Minibinder design against small ribosomal subunit protein eS24

The target is small ribosomal subunit protein eS24 from a Candidatus Bathyarchaeota archaeon.

Target sequence: MSERKFELNIVSDQPNPAVGRREICFEVHHEQSSTPTRLEVKEKLAAKLNADPSTLIIEKMVTKVNSWKTVGTAYLYDSAERAKLFTPKHILRKEFPEEAKAEEKAGEGEAEKAEKGGEEG

Starting binder: SYYELKELYKYFDKETVDFFLRDFKKYKYSKKDIIEILREYAKRHKLNISYKKIEKLADSFLKLVNQ

Computed backbone of the complex, before any changes:
Amino acid sequence: MSERKFELNIVSDQPNPAVGRREICFEVHHEQSSTPTRLEVKEKLAAKLNADPSTLIIEKMVTKVNSWKTVGTAYLYDSAERAKLFTPKHILRKEFPEEAKAEEKAGEGEAEKAEKGGEEG
Amino acid sequence: SYYELKELYKYFDKETVDFFLRDFKKYKYSKKDIIEILREYAKRHKLNISYKKIEKLADSFLKLVNQ
């Protein structure tokens, strides 16, 4: 049987009822292994919190060099829509890169659309 | 109504205003809670909106929700 590559522990879980989120501090222990990816951590954290990954946003992770330990913070929102609403663009681009790419194309197309608008009337 | 929406659109896009209107109507937040929500949103997105303006925007949301 394969052994676990990393262990995840929740250090704190603080509700913020006005904003509609839980503010999570967690630790990852990855002895003899490289730092897990954002996706791997998100999947395991969501499972441990019994939560939909779309409502969970990893805000940051920092790996300690000498301890095989990563410390991080995440926000668990009441809905995926609230998660997207409050999350800054630079974190959203890490969490949803395909949406960021589509938004970039839409901006380019709107500039061209403005020049075309005068002929149909 | 129209005046309140124009004021909100100065600071928030249409999708954000629509979300807040649905959310505030559904959960019936107090003015104090709405102010906290708008301040957190502004902080997270680095929008420089004064506290007095946030209070005025919260009033605009409440007028629209209570129509």
């Amino acid at each position: 049987m394969s052994e676990r590559k990393f262990e995840l522990n929740i250090v704190s879980d603080q509700p913020n009822p006005a904003v509609g989120r839980r503010e999570i501090c967690f630790e990852v222990h990855h002895e003899q292994s490289s730092t897990p990816t954002r996706l791997e951590v998100k999947e395991k954290l969501a499972a441990k919190l019994n939560a939909d990954p779309s409502t969970l946003i990893i805000e940051k992770m920092v790996t300690k060099v000498n301890s095989w330990k990563t410390v991080g913070t995440a926000y668990l929102y009441d809905s995926a829509e609230r998660a997207k609403l409050f999350t800054p663009k630079h974190i959203l681009r890490k969490e949803f890169p395909e949406e960021a790419k589509a938004e970039e194309k839409a901006g380019e197309g709107e500039a061209e659309k403005a020049e075309k608008g005068g002929e149909e009337g | 109504s129209y005046y309140e929406l124009k004021e909100l659109y100065k600071y928030f896009d249409k999708e954000t205003v629509d979300f807040f209107l649905r959310d505030f109507k559904k959960y019936k937040y107090s003015k104090k809670d709405i102010i906290e929500i708008l301040r957190e949103y502004a902080k997270r997105h680095k929008l420089n909106i004064s506290y007095k303006k946030i209070e005025k925007l919260a009033d605009s949301f409440l007028k629209l929700v209570n129509q």

All structures and effects described here are computed predictions, and none has been checked by experiment.

Trial 1. The binder takes leucine in place of Phe19 and valine in place of His45. Phe19, in helix 2, rests against target Glu81, Arg82 and Leu85, while His45, in helix 3, hydrogen-bonds to the backbone of target Leu85. By the model, the variant is far less likely to bind than the starting design, which remains the baseline. No reliable pose emerges. Losing the broad ring, the hydrogen bond or both may be responsible.

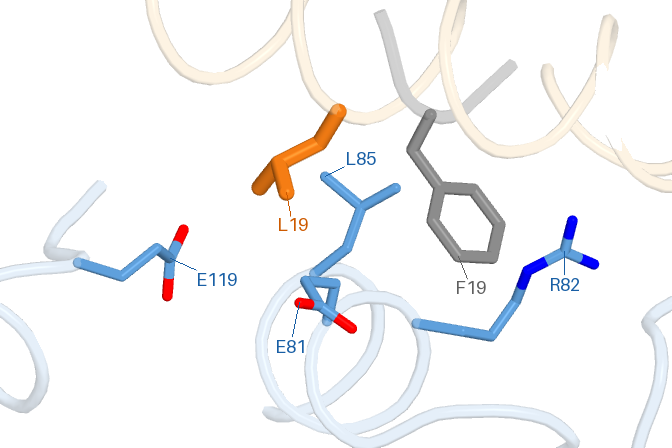
Leucine in place of Phe19 near target Glu81, Arg82 and Leu85, with the old side chain gray, the new one orange and target residues blue. In every panel, a dashed line is a polar contact in that particular model; the description keeps to bonds found in a majority of the models.

Trial 2. Serine goes in place of Asp23 in helix 2, and glutamate in place of Asp33 in helix 3. Asp23 forms a salt bridge with target Arg82, and Asp33 only grazes target Ala18. The pair is predicted to be very damaging and is dropped. The model cannot place the binder with confidence; the likelier cause is that serine has no charge to offer Arg82.

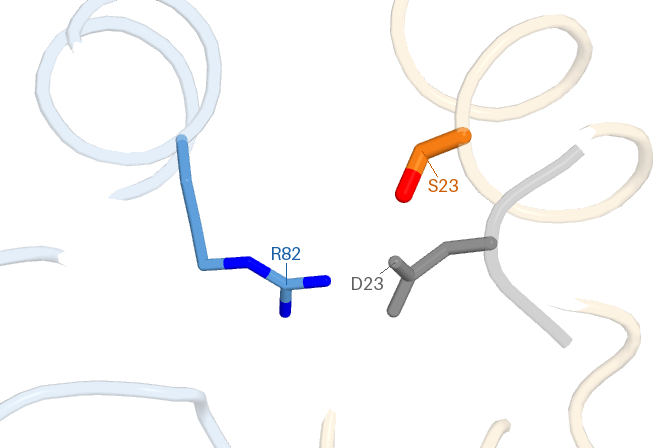
Serine in place of Asp23, with target Arg82.

Trial 3. Helix 3 receives lysines in place of Glu36 and Ile37. Both original residues touch target Ala18, and Ile37 also meets target Phe86. Predicted affinity is much lower, so neither swap is kept. The pose becomes uncertain, plausibly because positive charges suit neither this nonpolar patch nor the nearby target arginines.

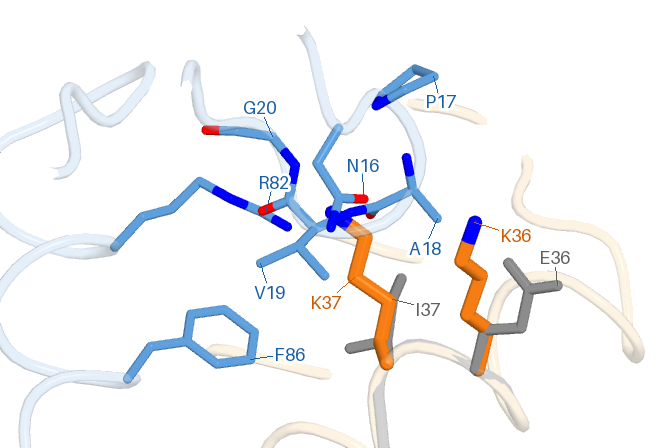
Lysines in place of Glu36 and Ile37, laid onto the earlier pose near target Ala18, Val19 and Phe86.

Trial 4. The swap is lysine in place of Asp13, a binder loop residue with no steady target contact. The modelled interaction gets stronger, and this becomes the baseline. Lys13 lies near the like-charged target Lys89, which hardly explains the gain, while binder Tyr29 acquires a hydrogen bond to target Arg82. A positive charge may also suit the target's glutamate-rich tail.

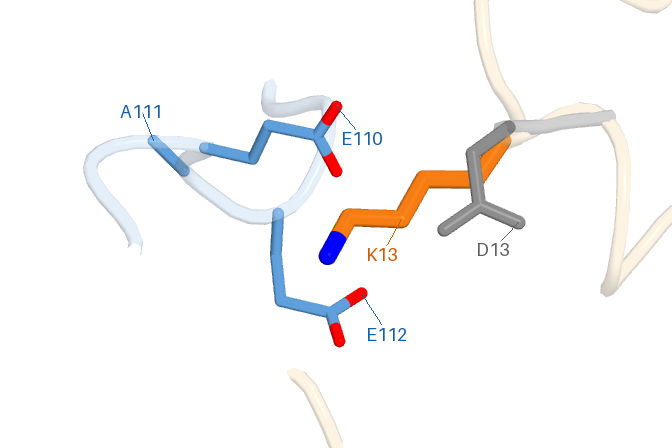
Lysine in place of Asp13 near target Glu110, Ala111 and Glu112, with the old binder laid onto the new pose.

Trial 5. This trial puts glutamate in place of Lys10 in helix 1 and histidine in place of Lys13. Lys10 has no regular partner, and Lys13 is near target Lys89. The change is expected to reduce affinity, and both lysines stay. Glu10 brushes target Glu120, while His13 makes no lasting contact. Less positive charge near the acidic tail could account for the loss.

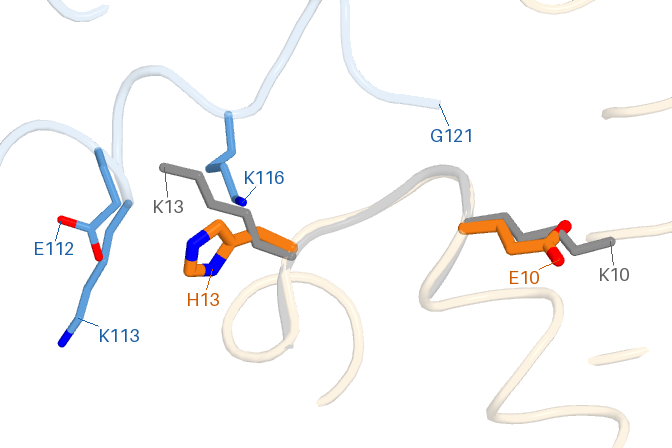
Glutamate in place of Lys10 and histidine in place of Lys13 near target Glu112, Lys113 and Lys116, with the old binder laid onto the new pose.

Trial 6. Isoleucine is tried in place of Leu47, a binder loop residue without a steady target partner. Predicted affinity is essentially unchanged, and the baseline keeps leucine. Isoleucine finds no partner either, as fits a conservative swap outside the interface.

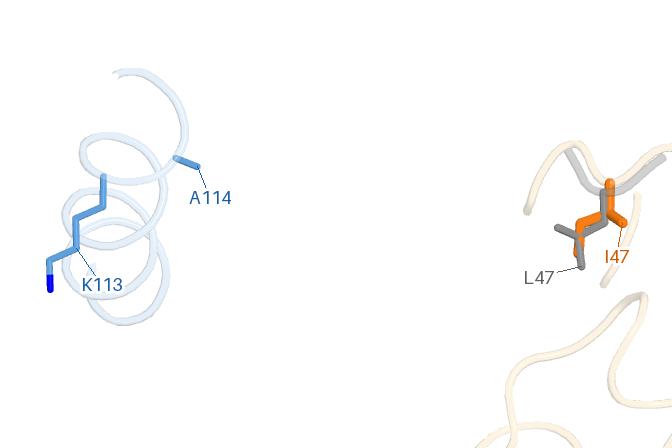
Isoleucine in place of Leu47, with target Lys113 and Ala114.

Trial 7. Helix 2 takes lysine in place of Glu15 and arginine in place of Tyr27. Neither original residue touches the target consistently. The pair is predicted to be advantageous, and both enter the baseline. Arg27 forms a salt bridge with target Asp78, despite lying near target Arg82, while Lys15 stays free. The bridge may help, as may the more positive overall charge.

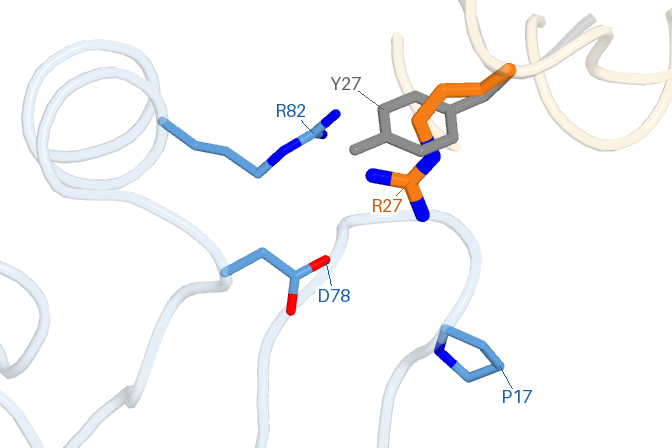
Arginine in place of Tyr27, with target Pro17, Asp78 and Arg82.

Trial 8. Glutamate goes in place of Arg22 in helix 2, and serine in place of Glu36. In the baseline, Arg22 makes a salt bridge with target Glu81, and Glu36 leans on target Ala18. The modelled interaction weakens, and the swaps are discarded. Neither new residue holds a contact, probably because Glu22 shares the charge of its former partner and Ser36 is too short.

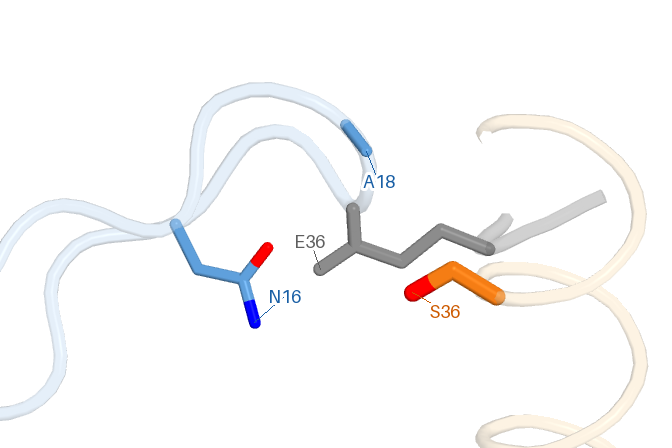
Serine in place of Glu36, with target Asn16 and Ala18.

Trial 9. Helix 3 carries isoleucine in place of Tyr41 and lysine in place of Arg44. Tyr41 covers target Leu85 and Phe86. Arg44, near target Arg21, forms a salt bridge with target Glu59, lies against Tyr75 and hydrogen-bonds to the Phe86 backbone. The variant is less likely to bind, by the model, and is not kept.  Lys44 retains the bridge and hydrogen-bonds to Tyr75 but loses the backbone bond. The pose shifts, with binder Phe20 gaining Phe86 and Asp33 gaining Ala18, while Ile41 and binder Thr16 lose Leu85. Poorer coverage of that leucine may be the cost.

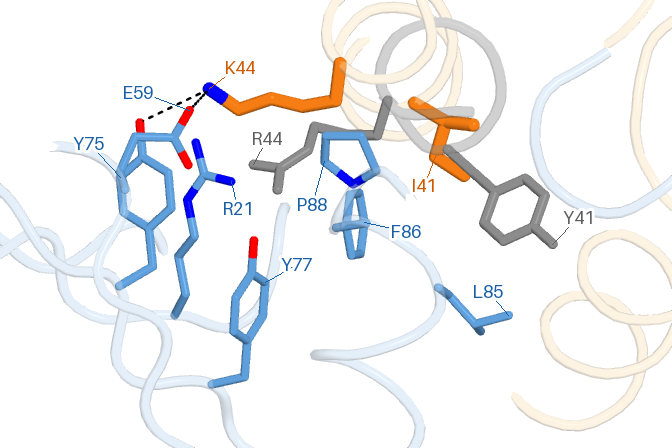
Isoleucine in place of Tyr41 and lysine in place of Arg44, with target Glu59, Tyr75, Leu85 and Phe86.

Trial 10. The swaps are isoleucine in place of Lys13 and methionine in place of His45. In the current baseline, Lys13 pairs with target Glu112, and His45 bonds to the backbone of target Leu85. Predicted affinity is lower, so the baseline stands. Ile13 just reaches target Ala114, Met45 settles against target Phe86, Thr87 and Pro88, and binder Phe20 gains Phe86. The added packing apparently does not repay the lost polar interactions.

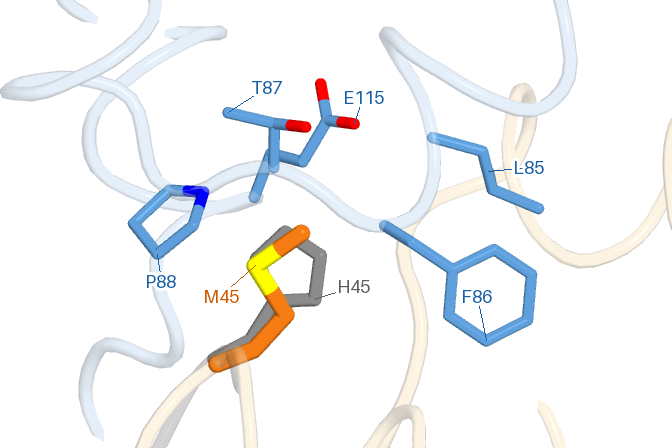
Methionine in place of His45, with target Leu85, Phe86, Thr87 and Pro88.

Trial 11. Helix 3 gets glutamine in place of Asp33 and arginine in place of Glu40. Asp33 skims target Ala18, whereas Glu40 lies against target Val19, Arg21 and Phe86 and forms a salt bridge with Arg21. This is expected to reduce affinity sharply, and both swaps are dropped. No dependable pose is found, most plausibly because Arg40 turns attraction to Arg21 into repulsion.

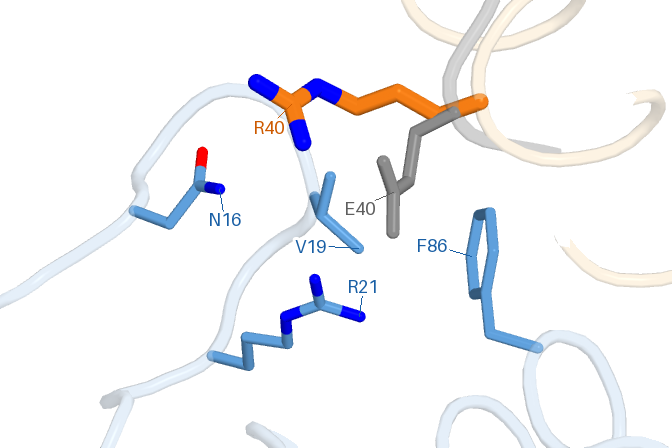
Arginine in place of Glu40, with target Val19, Arg21 and Phe86.

Trial 12. Phenylalanine stands in place of Tyr41, whose ring contacts target Leu85 and Phe86. The swap is predicted to be tolerated, without real gain, and tyrosine stays. Phe41 keeps both partners and adds target Glu115, while contact with Phe86 is gained by binder Phe20 and lost by Ile37. The hydroxyl appears dispensable.

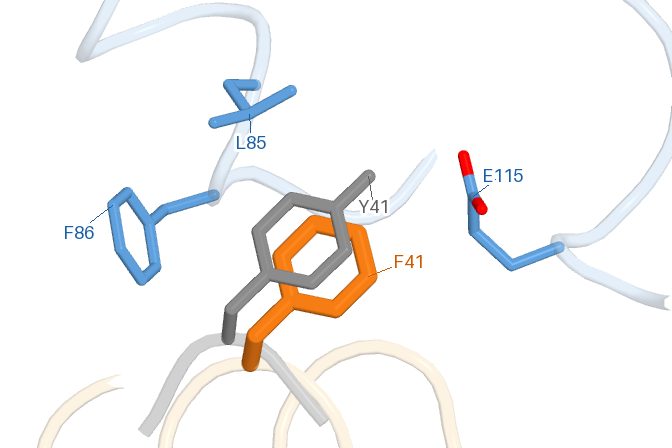
Phenylalanine in place of Tyr41, with target Leu85, Phe86 and Glu115.

Trial 13. Histidine goes in place of Glu40 and tyrosine in place of Arg44, whose salt-bridge partners are target Arg21 and Glu59, respectively. The modelled interaction gets far weaker, leaving the baseline as it is. The binder has no convincing placement, probably because bulky, largely neutral rings cannot reproduce those charge pairs.

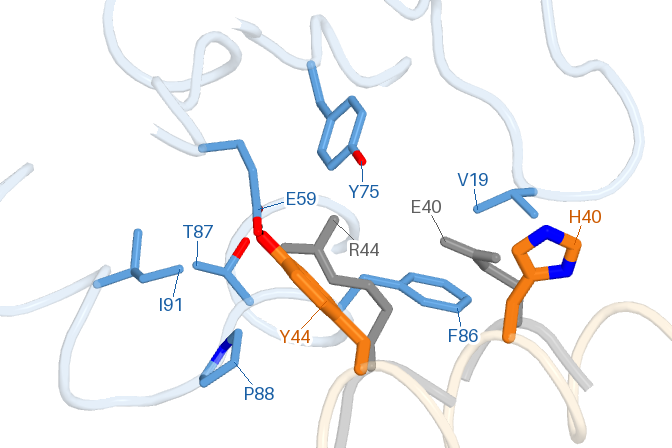
Histidine in place of Glu40 and tyrosine in place of Arg44, with target Val19, Glu59, Tyr75 and Phe86.

Trial 14. Aspartate is tried in place of Tyr29, a binder loop residue hydrogen-bonded to target Arg82. Predicted affinity stays about level, and the swap is not adopted. Asp29 has no steady contact, and the pose shifts. Binder Arg27 trades target Asp78 for hydrogen bonds to the backbone of target Pro17 and Ala18, and binder Arg44 trades the Phe86 backbone for target Tyr77. These gains and losses may cancel.

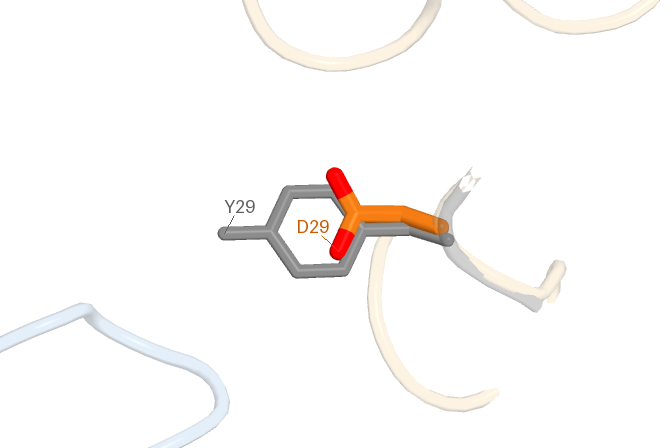
Aspartate in place of Tyr29, with the old binder laid onto the new pose and no target residue close enough to draw.

Trial 15. The binder takes methionine in place of Tyr29 and valine in place of Ile37. Tyr29 bonds to target Arg82, and Ile37 touches target Ala18 and Phe86. The pair is expected to enhance affinity and joins the baseline. Met29 rests on Ala18, Val37 keeps both contacts, and binder Arg27 again leaves target Asp78 for the Pro17 and Ala18 backbone. That move brought no net gain in trial 14, so a better nonpolar fit around Ala18, from either swap or both, is the likelier reason.

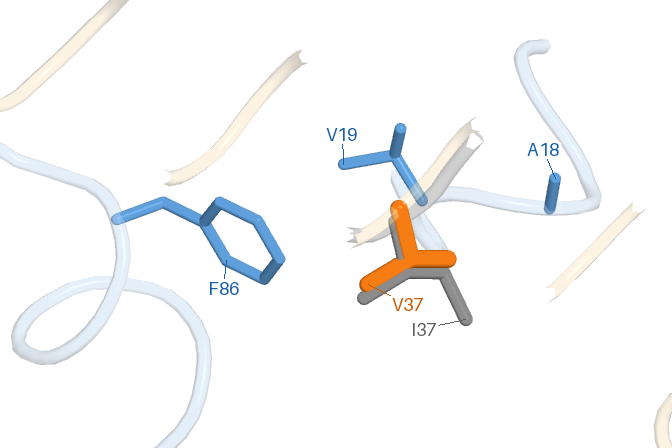
Valine in place of Ile37, with target Ala18, Val19 and Phe86.

Trial 16. Proline goes in place of Glu36, which touches target Ala18, and leucine in place of Glu40, the partner of target Arg21. Predicted affinity is far lower, and both glutamates stay. Leu40 still meets target Val19 and Phe86 but loses Arg21, Pro36 makes no steady contact, and binder Arg44 loses its contact with target Pro88. Packing alone seems a poor substitute for the salt bridge, though proline may also disturb helix 3.

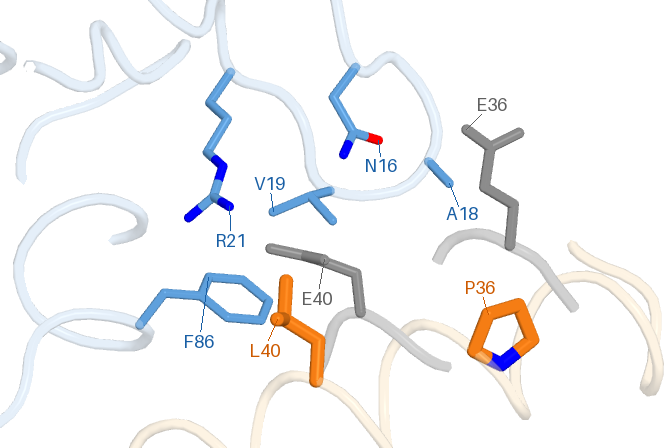
Proline in place of Glu36 and leucine in place of Glu40, with target Ala18, Val19, Arg21 and Phe86.

Trial 17. Helix 2 receives alanine in place of Phe20 and valine in place of Arg27. Phe20 lies against target Leu85 and Phe86, and Arg27 bonds to the backbone of target Pro17 and Ala18. By the model, binding becomes much less likely, and the variant is set aside. No trustworthy pose remains. Alanine probably leaves a hydrophobic gap, and valine's side chain cannot donate hydrogen bonds.

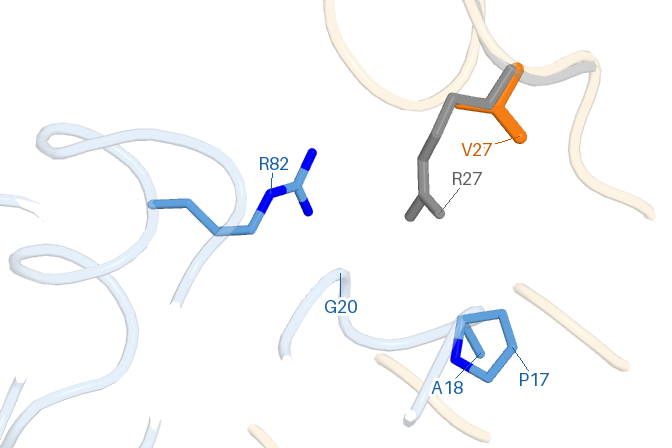
Valine in place of Arg27, laid onto the earlier pose near target Pro17, Ala18 and Arg82.

Trial 18. Glutamate in place of Lys15 and tyrosine in place of Arg27 restore the starting residues. Lys15 has no steady partner, while Arg27 holds the backbone of target Pro17 and Ala18. The reversal is predicted to be damaging and is not kept. Neither restored residue makes a lasting contact. The lost hydrogen bonds are a likely cause, although reduced positive charge may contribute.

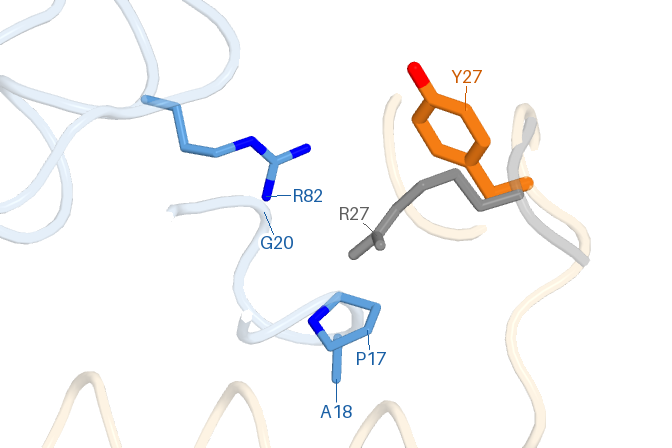
Tyrosine in place of Arg27, with target Pro17, Ala18 and Arg82.

The best design overall comes from trial 15 and carries Lys13, Lys15, Arg27, Met29 and Val37. Its interface is modelled with confidence, and its predicted affinity is far higher than that of the starting design.

Final binder: SYYELKELYKYFKKKTVDFFLRDFKKRKMSKKDIIEVLREYAKRHKLNISYKKIEKLADSFLKLVNQ

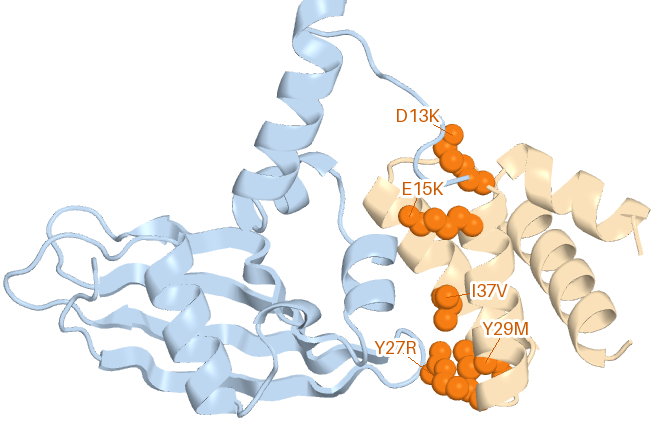
The final complex, with the target pale blue, the binder pale orange and side chains that differ from the start as orange spheres.

The predictions favor a binder that covers target Leu85 and Phe86 with aromatic rings at positions 19, 20 and 41, the last accepting either tyrosine or phenylalanine. Around target Ala18 they favor nonpolar side chains such as Met29 and Val37. Complementary charges border this core: binder Arg22 meets target Glu81, Asp23 meets Arg82, Glu40 meets Arg21, and Arg44 meets Glu59. Binder Arg27 and His45 add hydrogen bonds to the target backbone. Lysine is favored at position 13, near the acidic tail, although its partner varies and it finally rests against target Glu120 and Gly121.

The predictions argue against shrinking the aromatic residues, placing lysines at positions 36 and 37, and removing or reversing the paired charges, especially at Glu40, where every variant tried is computed to be far weaker. Most of these lessons come from paired swaps, so the share of any one residue remains an inference.